# Side-chain changes in an antibody Fv modelled against 3-dehydroquinate dehydratase

The target, a bacterial 3-dehydroquinate dehydratase: MAKFLLLNGPNLNLLGTREPQIYGSQTLAQICDTLREQAKAHGHVLEDFQSNAEHELVERVHRASREGIDFILINPGAFTHTSIALRDALLGVAIPFIEVHLSNVHAREPFRHKSYLSDVARGVIMGLGPKGYALALDAAIHLTQKN

The starting Fv, numbered sequentially along its heavy (H:) and light (L:) chains: VH: QVQLVQSGAEVKKPGSSVKVSCKASGGILLIYTISWVRQAPGQGLEWMGWIDVFFKQKNYAQKFQGRVIITADESSNTAYMELNSLKSEDTAVYYCAKIKEEPAEGSDQMILVGMDIWGQGTMVTVSS VL: DIVLTQTPLSLPVSLGDQASISCRSSQSLLYSKGNNSLHWYLQKPGQSPKLLIYKASNRDSGVPDRFSGSGSGTDFTLKISRVEAEDLGVYFCSQNLHNSVYTFGAGTKLELK

Computed backbone of the complex, before any changes:
Amino acid sequence: MAKFLLLNGPNLNLLGTREPQIYGSQTLAQICDTLREQAKAHGHVLEDFQSNAEHELVERVHRASREGIDFILINPGAFTHTSIALRDALLGVAIPFIEVHLSNVHAREPFRHKSYLSDVARGVIMGLGPKGYALALDAAIHLTQKN
Amino acid sequence: QVQLVQSGAEVKKPGSSVKVSCKASGGILLIYTISWVRQAPGQGLEWMGWIDVFFKQKNYAQKFQGRVIITADESSNTAYMELNSLKSEDTAVYYCAKIKEEPAEGSDQMILVGMDIWGQGTMVTVSS
Amino acid sequence: DIVLTQTPLSLPVSLGDQASISCRSSQSLLYSKGNNSLHWYLQKPGQSPKLLIYKASNRDSGVPDRFSGSGSGTDFTLKISRVEAEDLGVYFCSQNLHNSVYTFGAGTKLELK
């Protein structure tokens, strides 16, 4: 049994809440519920946390070490491009992680092309929408299994 | 390249049911939204419904609500469409299709757009 | 339900002609600035439909650049700059604006004179 932590950065709490008739989307709560079910079906546990505040994400990463978290999935939102603090927190606890983005950030504005996390992440998944989380969790389950 | 491979043609009696399968070959059904569309002989396209396989969310056309059941089996990488209480007017070719997803501009959200990969179709004939 | 009306229902052409097919929606399909929930398909005889254009003007992968889509709101046009034999078949427009409930136009048959 492995323990997974899903972290979501700023504004991801708004997923699926704006114009759902037009966009037809899953809320963050629905995404997290589905991922918890996926983890449980494979005999694992997933916890989730979202914050718009950088220090709350940093502190959550610190607690992950004490809680025995084996692998992190993180969609850092805008902190992808700005947060050395989050980078250093992830390096400091030395828990492997996968960086997730719903969109392909390389198809967006140039200021989104730089990530402070990607070079130290175990992998990066982007451009697959909310189902990218499911693929990231599947990869994390594989990577935590003993040979 | 992903392909959608459907089950073979069927001949059915009025009042019975049919279940058409749609297997994703070379792809991962789990991350797809699968749509079902039918076409009566010499007629246009009629949307029946779709399933988002991972989130287990379904949407049915009002005309078919209560008669159609769309499901997916992740372990066999196969989607299904079951149509109940068949009538002669249900005689048609039934297609499954994968819905293309695109990013919403200025957002991290995805939207559903056209159907970019289609199965070969399954002829269902309803006759006495 | 949103109704799509295609004109003409049949379009006879010679190879090399320009062709233009109209799709009119009973409601605006605009869901954000410059973005419309309108798609075009070609169904060749005996084949499954194939996606040509999505979001009114975006060509799907592998679709030749002689196909172009235009329009916004309620009025949309598919143009073929030079018709080739492989372009013959039935063209459908489709929309999925509200809750991704799909509807299709009745089709326009592109055929040789």

All structures and binding outcomes described here were computed predictions, not measurements.

## H:Asp52Tyr + H:Phe55Ile + H:Asp108Gly + L:Asn99Ser

These changes, compared with the starting design as first incumbent, were predicted to reduce affinity sharply. No reliable complex emerged. The original aspartates had formed salt bridges, H:Asp52 with target Lys131 and H:Asp108 with target Arg108, which neither tyrosine nor glycine could reproduce. H:Phe55 had packed against target Gln26, Ile31, Thr34, Pro130 and Lys131, and L:Asn99 against Gln21. With so much altered, no single change could be blamed.

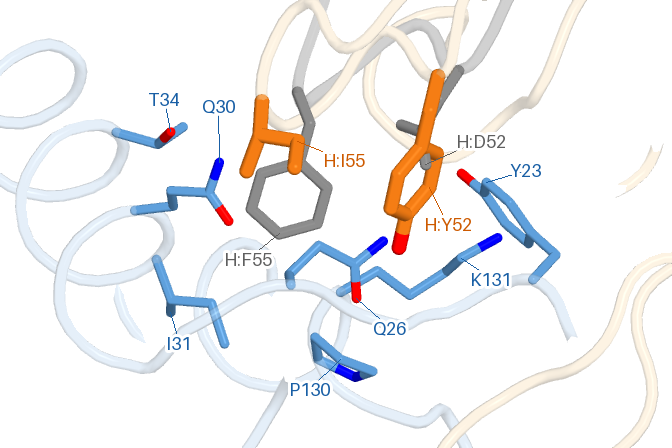
H:Phe55Ile and H:Asp52Tyr near target Gln26, Ile31, Pro130 and Lys131, with old side chains in gray, new ones in orange and target residues in blue. Here and below, any dashes link polar atoms that lie close in one sampled model; the text goes by what most predictions agree on, which may be fewer bonds.

## H:Pro103Phe + H:Ser107Thr + H:Gln109Arg

In this CDR-H3 variant, predicted binding was enhanced. H:Pro103 had made no lasting contact, whereas phenylalanine lay against target Leu102, Ser103, Gly127 and Gly129. Glycines leave backbone exposed, which can suit a flat ring. H:Gln109 had only grazed the target, but arginine formed a salt bridge with Glu19 and packed against Tyr23. Position 107 remained peripheral. The new contacts plausibly shared the credit, and this variant became the incumbent.

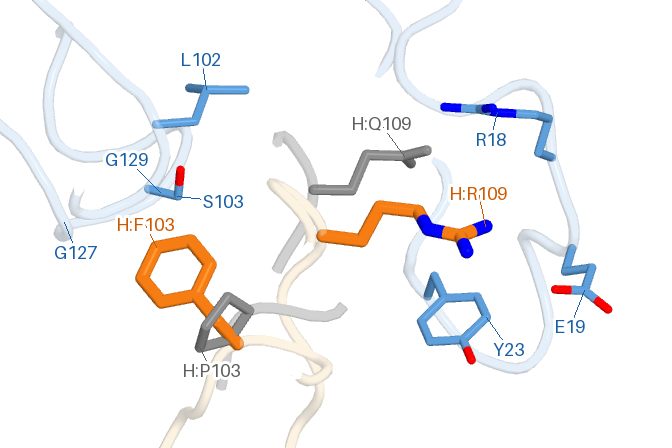
H:Gln109Arg and H:Pro103Phe with target Glu19, Tyr23, Leu102, Ser103, Gly127 and Gly129.

## H:Ile31Ala + H:Phe54Ile + H:Gln57Asp + H:Met110Phe

After these changes, the modelled binder held the target far more loosely than the incumbent did. Its placement was too uncertain to assign contacts. H:Ile31 and H:Phe54 had covered helical target residues including Lys131 and Leu135, H:Gln57 had hydrogen-bonded to Gln26, and H:Met110 had rested on Gly129. Smaller side chains at 31 and 54 may have weakened the packing, though neither was isolated here.

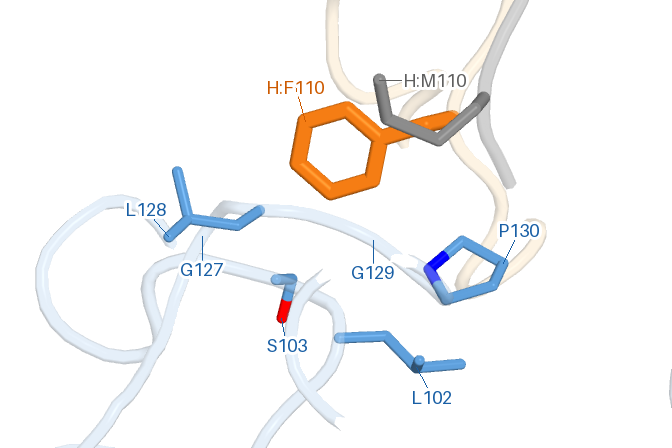
H:Met110Phe beside target Leu102, Gly129 and Pro130.

## H:Phe55Leu + H:Asp108Ile + L:Leu97Asn

According to the structural model, this combination greatly decreased binding. The binder shifted, and H:Leu55 retained Gln26 but lost the ring's contacts with target Ile31, Pro130 and Lys131. H:Ile108 gave up the salt bridge to target Arg108, gaining packing on Tyr23 and a backbone hydrogen bond to Ile22. L:Asn97 lost a faint contact with Gln21, and other binder residues left Ile22 and Tyr23. The contacts gained apparently did not compensate.

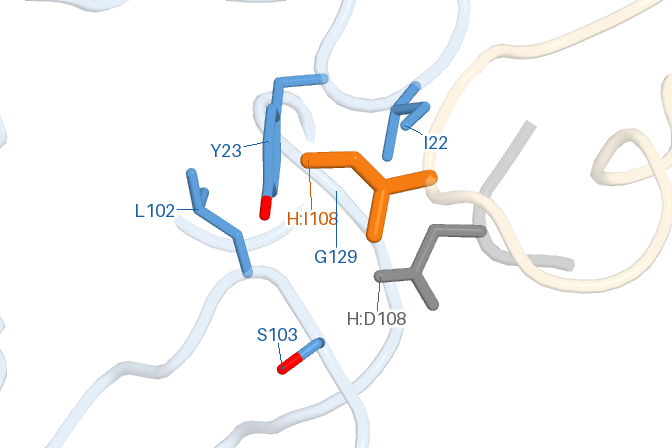
H:Asp108Ile near target Ile22, Tyr23, Leu102 and Ser103, with the old binder laid onto the new pose.

## H:Asp52Tyr + H:Asp108Ser + L:Ser32Thr

Following these changes, the predicted complex showed severely impaired binding. No dependable pose was found. L:Ser32 had merely brushed target Tyr23, so the loss of both salt-bridging aspartates was the likelier cause. Tyrosine at H:52 would also put a bulky, neutral ring where a compact anion had met target Lys131.

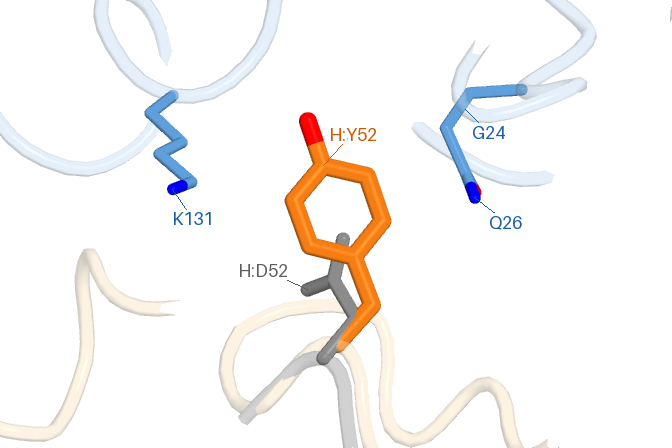
H:Asp52Tyr near target Gly24, Gln26 and Lys131.

## H:Ile31Val

H:Ile31Val was predicted to reduce affinity relative to the incumbent. Valine, one carbon shorter, preserved the CDR-H1 backbone hydrogen bond to target Lys131 and the packing on Lys131 and Leu135. Elsewhere, H:Ile111 left target Tyr23. The local contacts did not explain the decline, although valine may have filled the space less completely.

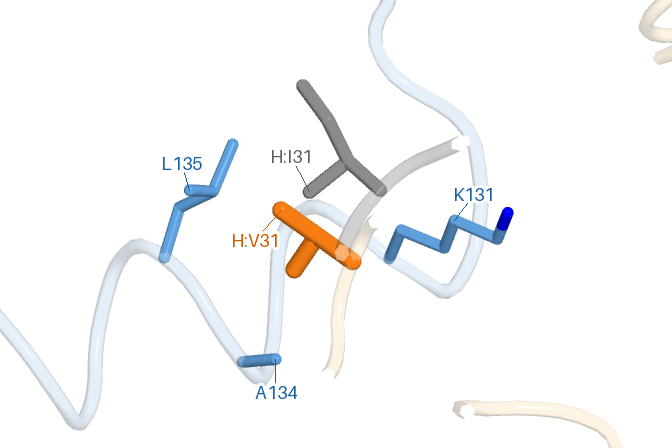
H:Ile31Val against target Lys131, Ala134 and Leu135.

## H:Glu101Val

With H:Glu101Val, predicted binding was greatly diminished. The model no longer settled on a pose. This CDR-H3 glutamate had joined H:Asp52 and H:Thr33 in binding target Lys131, and valine offered neither charge nor a side-chain hydrogen-bond acceptor. Because the change stood alone, it suggested that the lysine needed this acidic partner even with the others present.

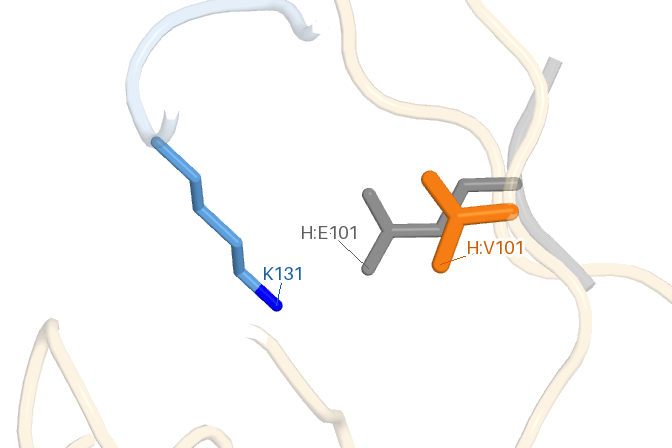
H:Glu101Val beside target Lys131.

## H:Ala104Val + H:Thr107Tyr + H:Asp108Trp

After these changes, the binder was expected to hold the target about as tightly as the incumbent did. The pose nevertheless moved. H:Trp108 exchanged the aspartate's contacts with target Leu102, Ser103 and Arg108 for packing on Asn11, Leu12 and Leu15. H:Val104 lost target Tyr23, while H:Tyr107 reached it. Gains and losses seemed to cancel, and the incumbent was retained.

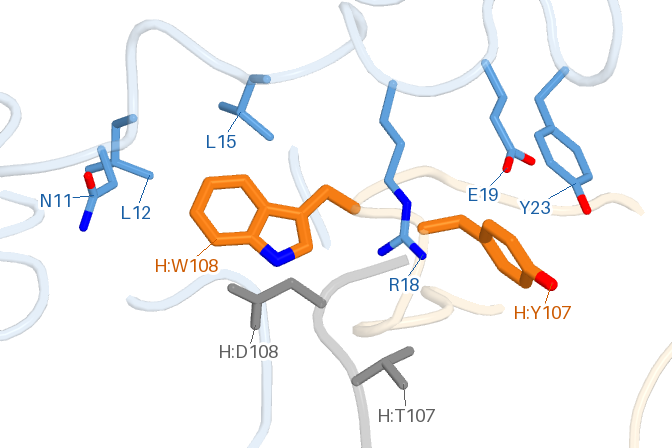
H:Asp108Trp and H:Thr107Tyr near target Asn11, Leu12, Leu15 and Tyr23, with the old binder laid onto the new pose.

## H:Phe103Tyr

According to the model, H:Phe103Tyr decreased binding. Tyrosine kept target Ser103 but lost Leu102, Gly127 and Gly129, a loss not offset by new hydrogen bonds from H:Arg109 to the backbone of target Tyr23 and Gly24. The added hydroxyl, which needs both room and a polar partner, probably kept the ring from lying as closely.

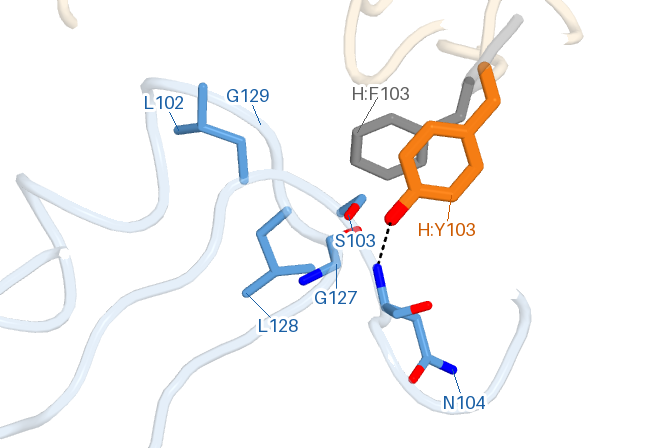
H:Phe103Tyr with target Leu102, Ser103, Gly127 and Gly129.

## H:Gln57Lys + H:Phe103Pro + H:Thr107Ser + H:Arg109Gln

Following these changes, the modelled complex showed essentially unchanged binding. The CDR-H3 changes restored the starting residues, removing the ring's packing and the salt bridge to target Glu19; H:Gln109 now touched Ser25. H:Lys57 traded a hydrogen bond to target Gln26 for packing on Tyr23. The lysine may have compensated for the reversions, but it was never tested alone. The incumbent stayed.

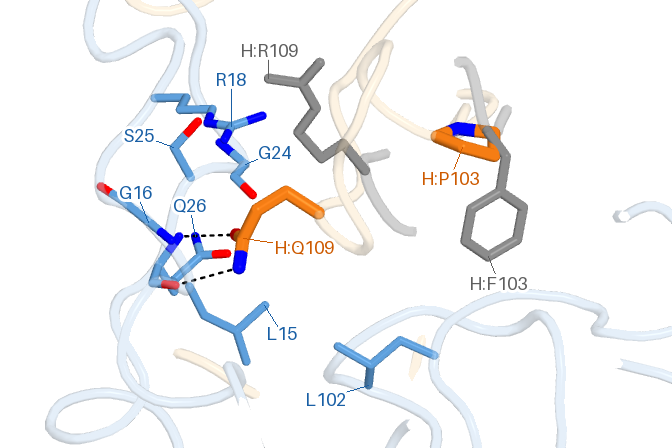
H:Arg109Gln and H:Phe103Pro near target Gly24, Ser25, Gln26 and Leu102.

## H:Asp52Glu + H:Phe55Gly + H:Gln57Leu

These CDR-H2 changes were predicted to reduce affinity drastically. No credible arrangement of the complex remained. Glycine removed the ring that had covered target Ile31 and Pro130, and leucine could not replace the hydrogen bond to Gln26. Glutamate kept the charge facing Lys131 on a longer arm, but its own effect could not be separated.

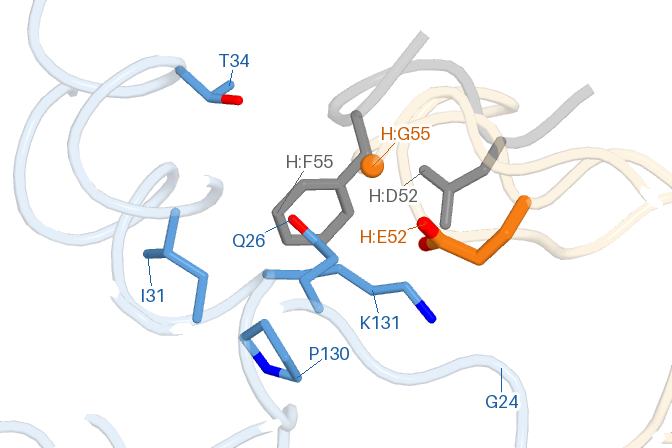
H:Phe55Gly and H:Asp52Glu near target Gln26, Ile31, Pro130 and Lys131.

## H:Asp108Trp

With H:Asp108Trp alone, predicted binding was enhanced. The indole again left the Arg108 site for target Asn11, Leu12 and Leu15, a partly nonpolar patch suited to a broad ring. As the binder shifted, H:Leu30 reached target Gln38, and H:Phe54 gained target Ile31 and a backbone hydrogen bond to Thr34. The H:Gln57 hydrogen bond was among the losses.

The benefit could have come from the indole, the new pose or both. The comparison also implied that H:Ala104Val + H:Thr107Tyr had earlier masked it. This variant became the incumbent.

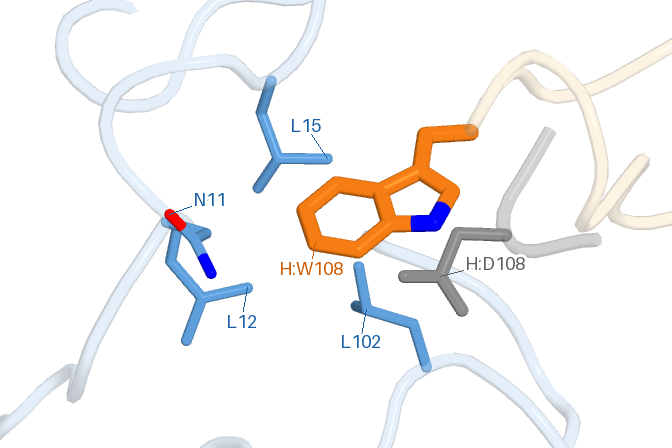
H:Asp108Trp with target Asn11, Leu12, Leu15 and Leu102, the old binder laid onto the new pose.

## H:Met110Phe

After H:Met110Phe, the modelled binder held the target much more loosely than the incumbent did. Phenylalanine kept target Gly129 and Pro130 and added Leu102, but the backbone hydrogen bond to Gln26 disappeared. So did the recently gained contacts of H:Leu30 and H:Phe54. A rigid ring probably fitted poorly where flexible methionine had adapted, disturbing the wider interface.

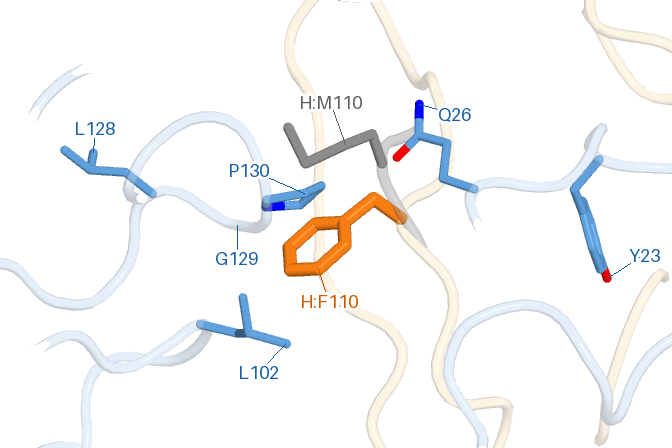
H:Met110Phe among target Gln26, Leu102, Gly129 and Pro130.

## H:Phe54Pro + H:Leu112Trp + L:Asn99Lys

According to the model, this combination decreased binding severely. It yielded no trustworthy pose. H:Phe54 had packed on target Ile31, Thr34, Lys131 and Ala134, and proline would both remove the ring and constrain the backbone. That was a plausible cause, but added bulk at the noncontacting H:Leu112, or added charge at the marginal L:Asn99, could have contributed.

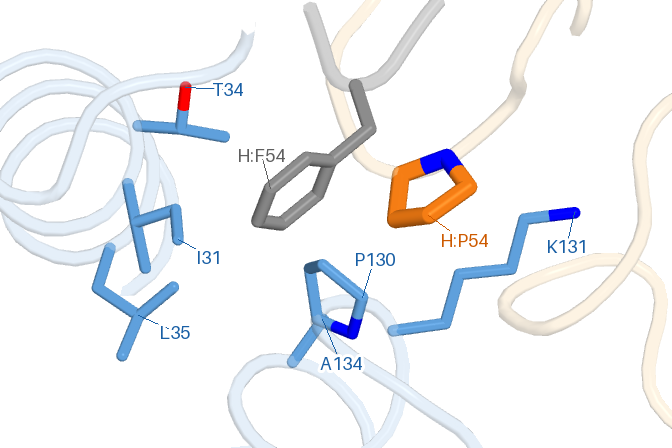
H:Phe54Pro near target Ile31, Thr34, Lys131 and Ala134.

## H:Ile28Leu + H:Tyr32Leu + H:Trp108Asp + L:Lys33Asp

Following these changes, the predicted complex showed improved binding. H:Leu28 packed on target Asp138, which isoleucine had only skimmed. H:Leu32 remained at the fringe of Lys131, and L:Asp33, like the lysine before it, made no steady contact. The restored H:Asp108 touched Leu15 without recovering its salt bridge, and H:Glu105 lost a hydrogen bond to Ser103.

These contacts explained little of the gain. The H:Leu30 and H:Phe54 contacts that had arrived with tryptophan persisted, so they evidently no longer required it. This variant became the incumbent.

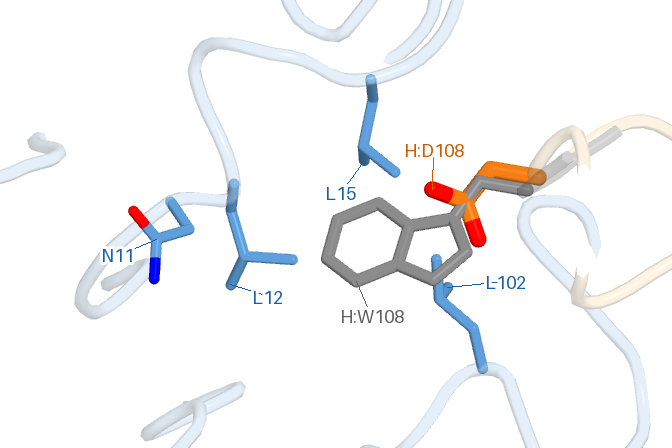
H:Trp108Asp with target Asn11, Leu12, Leu15 and Leu102.

## H:Ile31Val + H:Gln57Glu + H:Glu105Asp + L:Val101Lys

Compared with the incumbent, these changes were predicted to reduce affinity. H:Val31 kept its packing but lost the backbone hydrogen bond to target Lys131, and the shorter H:Asp105 no longer reached Ser103. H:Glu57 remained marginal, and L:Lys101 found no partner. The result agreed with the earlier cost of valine at H:31, without isolating it.

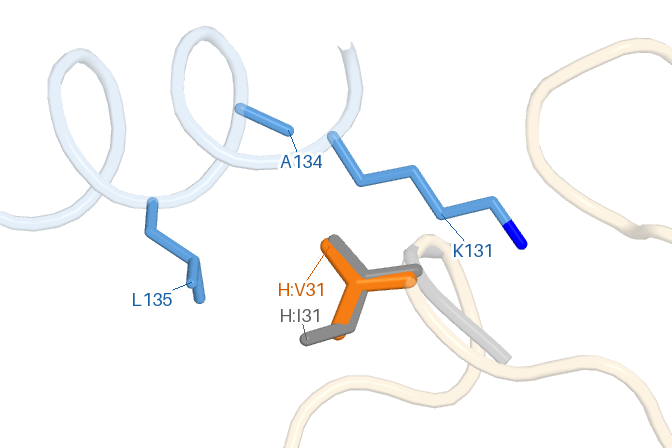
H:Ile31Val beside target Lys131, Ala134 and Leu135.

## The final design

The best design carried H:Ile28Leu + H:Tyr32Leu + H:Pro103Phe + H:Ser107Thr + H:Gln109Arg + L:Lys33Asp, with H:108 returned to aspartate. It was predicted to bind far better than the starting design, through a confidently modelled interface.

Its sequence: VH: QVQLVQSGAEVKKPGSSVKVSCKASGGLLLILTISWVRQAPGQGLEWMGWIDVFFKQKNYAQKFQGRVIITADESSNTAYMELNSLKSEDTAVYYCAKIKEEFAEGTDRMILVGMDIWGQGTMVTVSS VL: DIVLTQTPLSLPVSLGDQASISCRSSQSLLYSDGNNSLHWYLQKPGQSPKLLIYKASNRDSGVPDRFSGSGSGTDFTLKISRVEAEDLGVYFCSQNLHNSVYTFGAGTKLELK

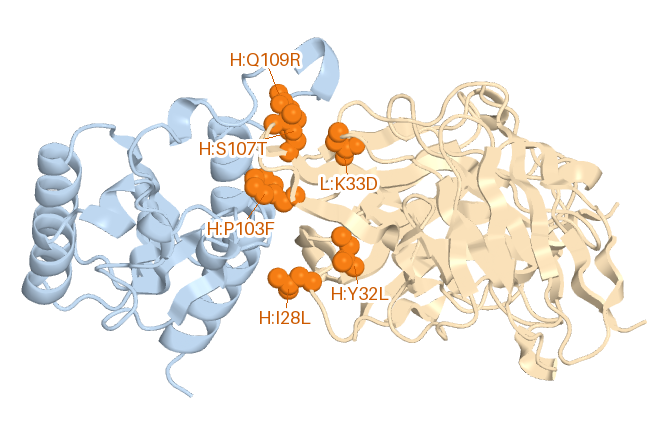
The whole final complex, with the target pale blue, the binder pale orange and side chains that differ from the start shown as orange spheres.

## What the predictions favored

The heavy chain carried the final interface, centered on target Lys131. The predictions favored surrounding that lysine with acids at H:52 and H:101 and a hydrogen-bonding threonine at H:33, with the clearest evidence for H:Glu101. The adjoining helical surface suited isoleucine at H:31 and phenylalanines at H:54 and H:55, although the rings were only replaced alongside other changes. At its edge, H:Leu28 and H:Leu30 added packing, and H:Lys56 paired with target Glu37.

Against the target's loops, the models preferred phenylalanine at H:103 and flexible methionine at H:110, both near Gly129 and Pro130. H:Arg109 supplied hydrogen bonds to the backbone of target Tyr23 and Gly24. H:108 accommodated aspartate or tryptophan, depending on context.

The changes to avoid, on these predictions, were removing the acids around Lys131, shrinking H:Ile31 or the CDR-H2 rings, adding a hydroxyl to H:Phe103, and putting phenylalanine at H:110.